# Side-chain preferences of a minibinder against ISG15

A leucine in a loop of human ISG15, an interferon-induced ubiquitin-like protein, marks the site examined here. Beside it lie hydrophobic strand residues, bordered by a histidine and several charged side chains. The binder is a 73-residue helical miniprotein.

Target sequence: GWDLTVKMLAGNEFQVSLSSSMSVSELKAQITQKIGVHAFQQRLAVHPSGVALQDRVPLASQGLGPGSTVLLVVDKCDEPLSILVRNNKGRSSTYEVRLTQTVAHLKQQVSGLEGVQDDLFWLTFEGKPLEDQLPLGEYGLKPLSTVFMNLRLRGG

Starting binder: SEEEEEEDEAVFKEAEEELYEAVAGSNKKEKKRKIAEFMENFRVYLRLKGFDPRRYRRAVRRVEKLIERVLRE

A model of the two together, with the target as the first chain:
């Protein structure tokens, strides 16, 4: 396993232990466990070079090993942004959201506007079903992204 | 460019917030030590953001002026 030092801009630091894939994904998961910030909020760089970590490249291939130091900058992702939700009739409506809110919360907003109970539809983005308990930021939503509403039941 | 000016201002605002957090509750000796560590990490952050040398030097100089004010408090 690797122990890495994570430094933050304000000067606090902590250790994380990696025991599995030695990947950026594992590193971000351990940071989430330690300080409660979601992976999509994490900006990581090699300390001191400032080279950004690439999510799909193994840590060892980016010059890191046991005892390495990374800089973590946390993006709060708490600014409101507008997204579109396209209903089952092909009409899109604008919703104000935050990337840190859950999919369940967005479904409640959609339910209120569309008049459909939130257990009677599911949402997709780029072909992927959105899971109720995950924050919107996990799916990479950006301003004016289009999310699709899919009905579970169609009445005649 | 206007995009760069907006980014530079956002970076400075973030640096200001983080600097005050870094020195919160600190005596004068601790402030100096924490400020030195903050500046090391801020320089890494500017490299992460990809600032060219001119923007880098400007950003550092601006934060150094903020530090002078913080040390007078």

Initially, binder E18 on helix 1 and F38, N41, F42 and Y45 on helix 2 surround this leucine, target L9. Helix 2 continues across the strands through V44 and L48. Each mutant is made from, and compared with, the best design so far, called the baseline. All structures are predictions, and every outcome comes from comparing modelled interfaces rather than from experiment.

## The leucine loop and its surroundings

The substitution E18Q, on helix 1, gives a predicted gain and enters the baseline. Both side chains rest against target L9, but glutamine also forms a hydrogen bond with the backbone of target A10. The benefit could come from the amide's ability to donate that bond, or from removing a negative charge beside a nonpolar loop.

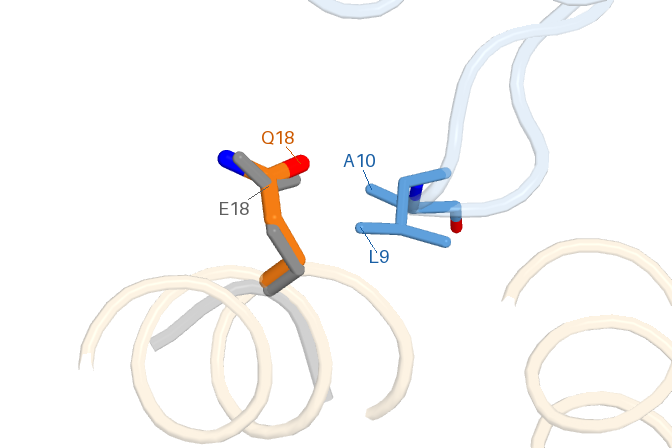
E18Q beside target L9 and A10, with the old side chain gray, the new one orange and target residues blue. The close-ups each come from a single predicted structure, whose polar contacts are dashed; a bond that most other predictions lack is treated as absent in the text.

Combining E17W and E21M on helix 1 with N41E and Y45I on helix 2 produces a large predicted loss. The mutant cannot be placed reliably on the target, so only the former contacts are informative. Binder N41 hydrogen-bonds to target H47 and the M8 backbone, while binder Y45 covers target L9 and V73. A carboxylate at position 41 plausibly suits this setting poorly, although its effect is not isolated.

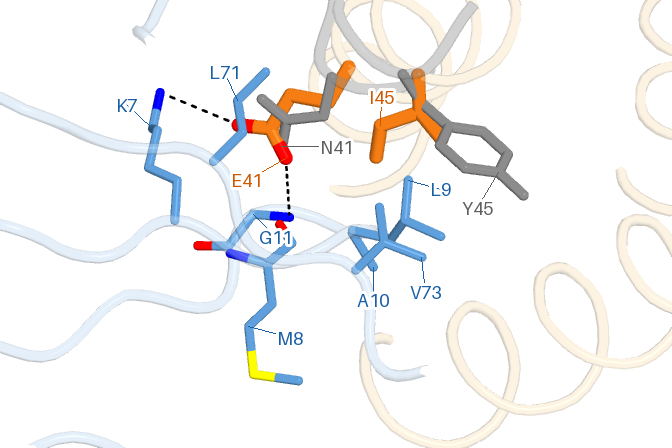
N41E and Y45I, with target residues K7 through G11, L71 and V73.

Q18A with E37D is predicted to be harmless, leaving the baseline as it is. Alanine gives up the backbone hydrogen bond but touches both target L9 and A10. On helix 2, the shorter aspartate no longer approaches the like charge of target E13, yet finds no lasting partner.

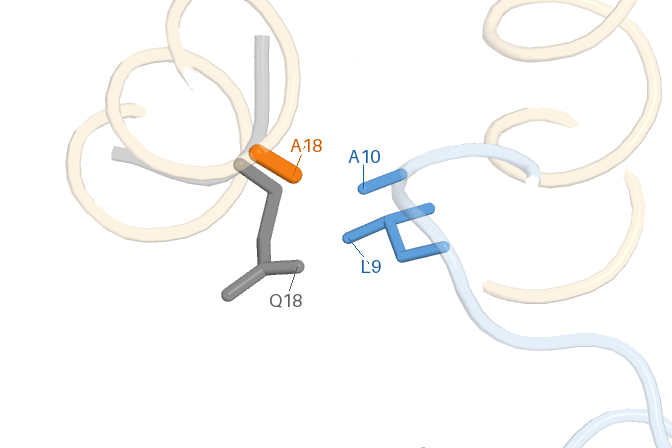
Q18A next to target L9 and A10.

When Q18A is joined by E40K on helix 2 and P53R and I67E on helix 3, the mutant underperforms in silico. Position 40 loses contact with target H47, and the adjacent binder N41 loses its hold on target M8, L9 and H47. The helix 3 positions have no stable target contacts, so the lysine is a reasonable suspect, though replacing isoleucine with glutamate could also disturb the fold.

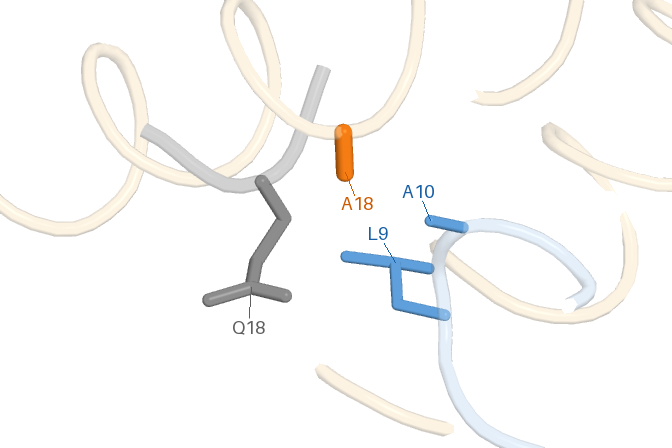
The Q18A substitution of this mutant, with target L9 and A10.

## Along helices 1 and 2

E16K on helix 1 and K49R on helix 2 together make no appreciable predicted difference and are not kept. Neither position engages the target steadily, before or after. New contacts elsewhere, from binder E37 to target G11 and from binder R47 to the target S49 backbone, bring no evident advantage.

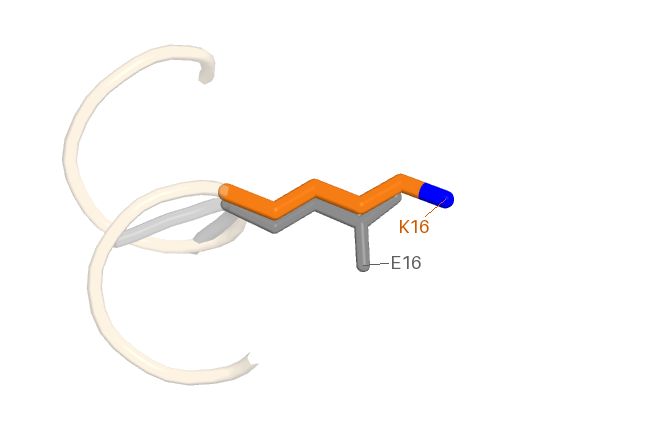
E16K, with no target residue near enough to be drawn.

The helix 2 pair I35F and E37D is neutral in silico and is set aside. Position 35 stays out of the interface, while the aspartate exchanges proximity to target E13 for a salt bridge with target K7. That attraction may be offset as binder N41 loses its bond to the target M8 backbone and binder Y45 leaves target L9.

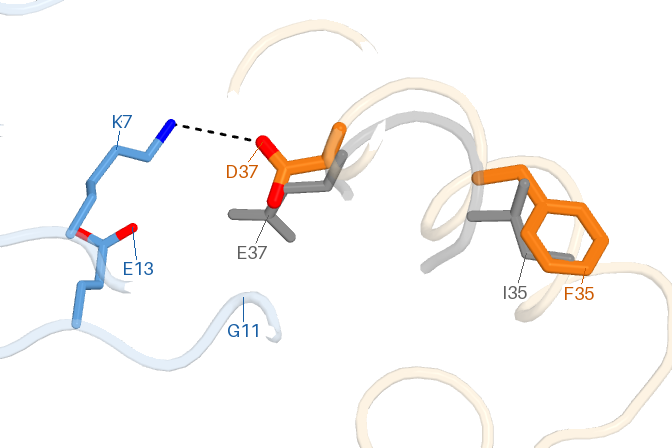
E37D and I35F, with target K7, G11 and E13.

Q18I together with V44Q is predicted to be very harmful, and no dependable model of the complex emerges. In the baseline, binder V44 nestles against target H47, P48 and L71, where a longer, polar glutamine may fit badly. Isoleucine at position 18 also removes the amide that bonds to target A10, so either substitution could contribute.

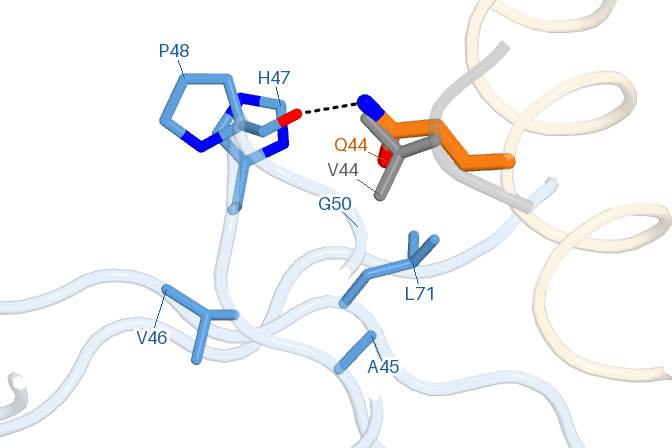
V44Q among target A45, V46, H47, P48, G50 and L71.

On its own, Q18A performs about as well as the baseline in silico, and glutamine stays for now. Contact with target L9 persists, and nonpolar contact with target A10 replaces the hydrogen bond. That bond therefore appears dispensable, suggesting that the earlier gain from E18Q owes more to removal of the charge.

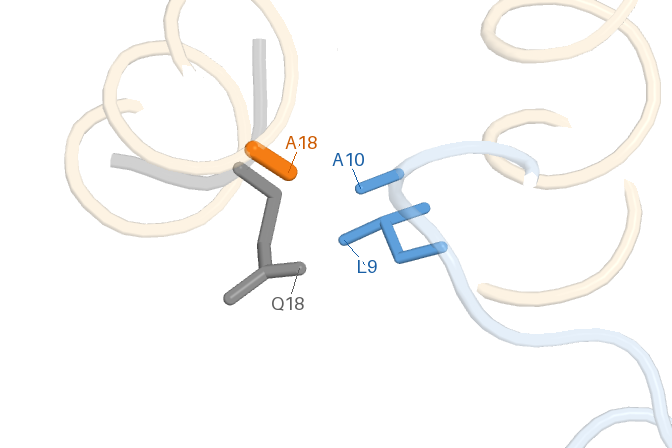
Q18A as a single substitution, beside target L9 and A10.

For E40R with Y45M, both on helix 2, the result is a predicted loss. Methionine retains the tyrosine's contact with target V73 but not with L9, and arginine lets go of target H47. Binder N41 again disengages from target M8, L9 and H47, and new salt bridges to target K7 and K76 do not compensate. The parallel with E40K suggests that a long, positive side chain at position 40 unsettles its neighbor.

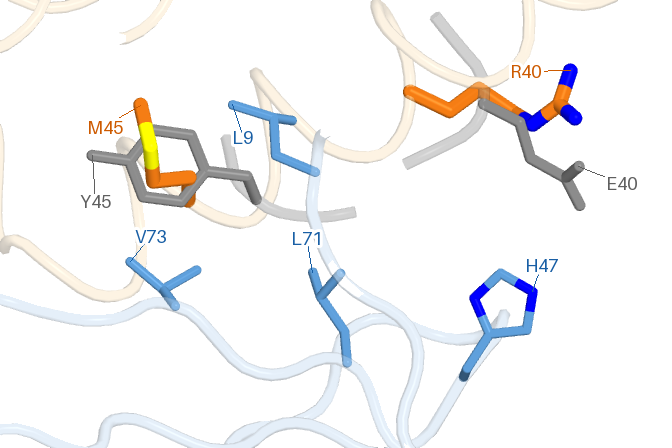
Y45M and E40R, with target L9, H47, L71 and V73.

A mutant carrying E21M, A24K, R33E and E64R, spread over the three helices and a loop, shows no clear predicted change and is not adopted. Methionine lies against target A10 just as glutamate does, and the other positions remain outside the interface. Binder F38 and F42 both lose touch with target L9 at no apparent net cost.

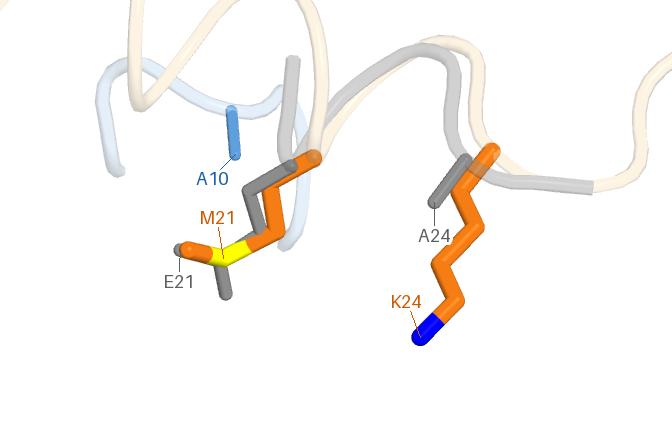
E21M and A24K, with target A10.

Q18A combined with the helix 2 substitutions K28Y, F38V and K49R slightly outperforms the baseline in silico, and all four are carried forward. Alanine meets target L9 and A10, while position 38 shifts its contact from L9 to A10. Positions 28 and 49 have no steady partners, although binder R47 gains a hydrogen bond to the target S49 backbone. Smaller side chains may accommodate the loop better, but no single substitution can be credited.

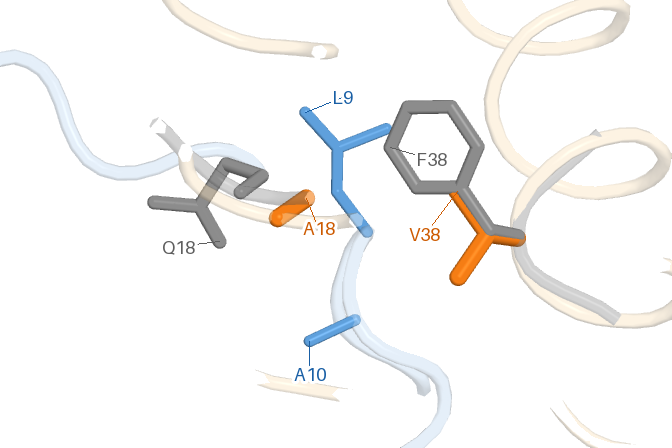
Q18A and F38V around target L9 and A10.

## The strand surface and its charged edge

R33V and V44T, both on helix 2, are together predicted to be harmful. Position 33 remains away from the target. Threonine preserves the valine's contacts and adds hydrogen bonds to target H47 and the P48 backbone, but binder N41 loses its own bond to H47, amid other rearrangements. Since threonine and valine are similar in shape, the cost of burying a hydroxyl near target L71 is a plausible explanation.

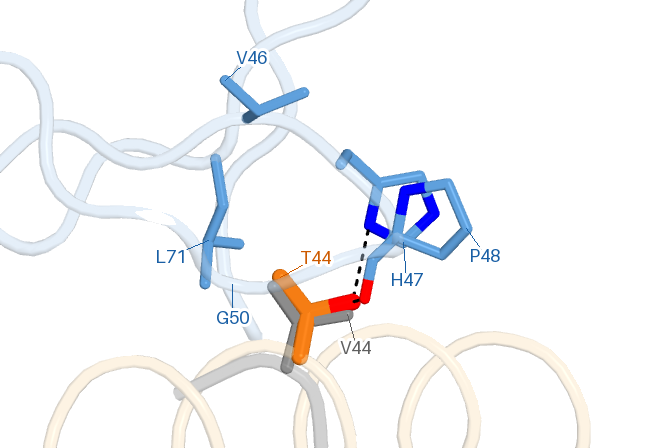
V44T with target V46, H47, P48, G50 and L71.

Pairing Y45M with R69K on helix 3 yields a slight predicted gain, and both join the baseline. Methionine again keeps only target V73, and position 69 makes no stable contact. Nearby, binder N41 bonds to the target L9 backbone, binder V44 reaches target G50, and the binder L48 backbone bonds to target R43. The flexible methionine may let helix 2 settle differently, and the result points to E40R as the likelier cause of the earlier loss involving Y45M.

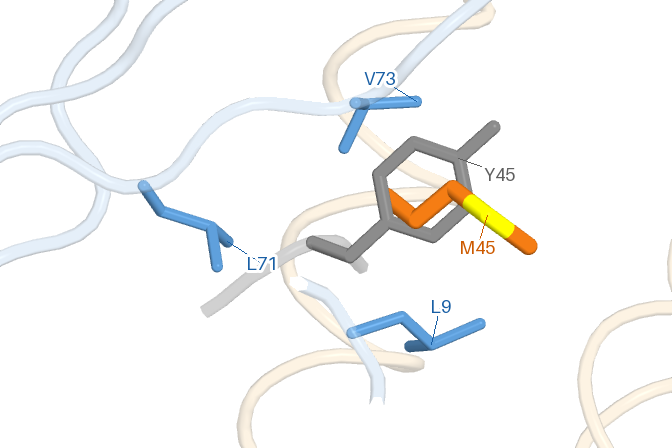
Y45M with target L9, L71 and V73.

With V44T and R49K on helix 2, the design underperforms in silico. In the current baseline, binder R49 lies against target R43 despite their like charges, forms a salt bridge with target D75 and hydrogen-bonds to the target V74 backbone. Lysine keeps all but the backbone bond. Threonine touches target G50 and L71 as valine does, with no hydrogen bond to the target to repay burial of its hydroxyl. Either change may matter.

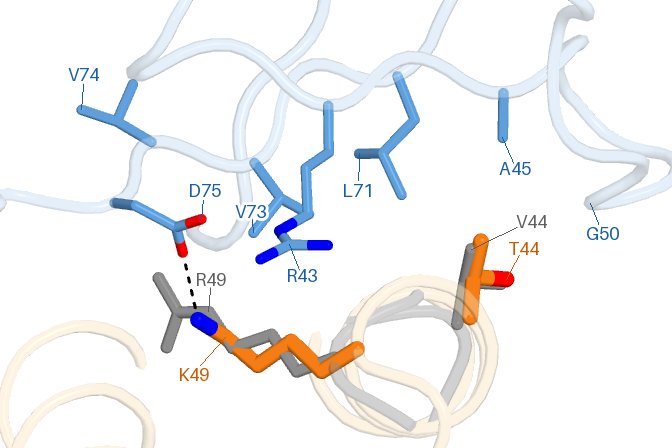
R49K and V44T, with target R43, A45, G50, L71, V73, V74 and D75.

E37Q with R49Y, on the same helix, is predicted to be neither helpful nor harmful, so the baseline stands. The salt bridges to target K7 and D75 disappear, as does the bond to the V74 backbone. Tyrosine instead leans on target R43 and V73, and binder N41 trades its bond to the target L9 backbone for one to H47. Added packing and relief of charge repulsion may balance the losses.

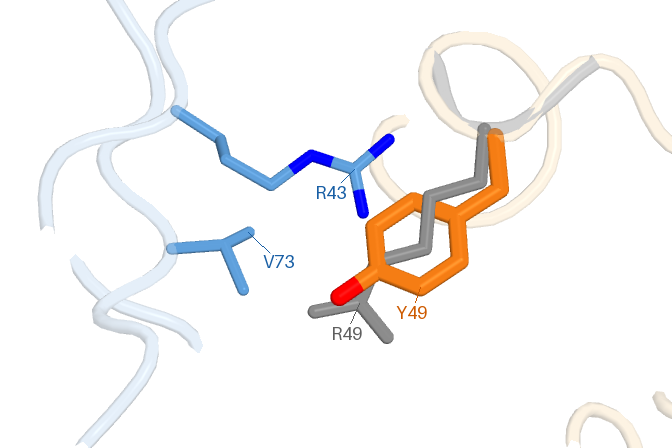
R49Y near target R43 and V73, with the old binder superimposed on the new pose.

## What the site asks of a binder

The best design overall carries Q18A, K28Y, F38V, Y45M, K49R and R69K on the E18Q background, so that alanine replaces the original E18. It far outperforms the starting binder in silico, and its interface is modelled with confidence.

Final binder: SEEEEEEDEAVFKEAEEALYEAVAGSNYKEKKRKIAEVMENFRVMLRLRGFDPRRYRRAVRRVEKLIEKVLRE

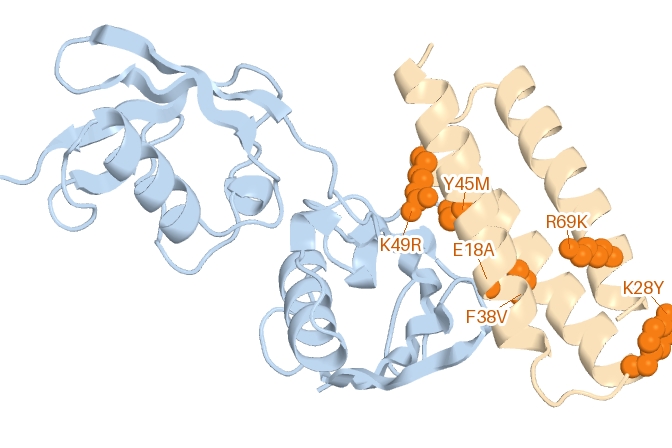
The final complex, with the target pale blue, the binder pale orange and side chains that differ from the start as orange spheres.

Around target L9 and A10, the predictions favor an uncharged residue at binder position 18, either alanine or glutamine, with A22 and V38 supplying compact nonpolar contacts. At the center, the favored designs keep binder N41, whose amide can bond to the loop backbone. Binder V44, M45 and L48 form a hydrophobic face over target L71, V73 and A45. The edges appear more permissive: binder E37 and R49 pair with target K7 and D75, but glutamine and tyrosine together serve about equally well.

The predictions disfavor polar side chains at position 44, lysine or arginine at position 40, and possibly a negative charge at position 41. Each caution is inferred from mutants with several substitutions, and those for positions 40 and 44 are firmer because the losses recur in different combinations.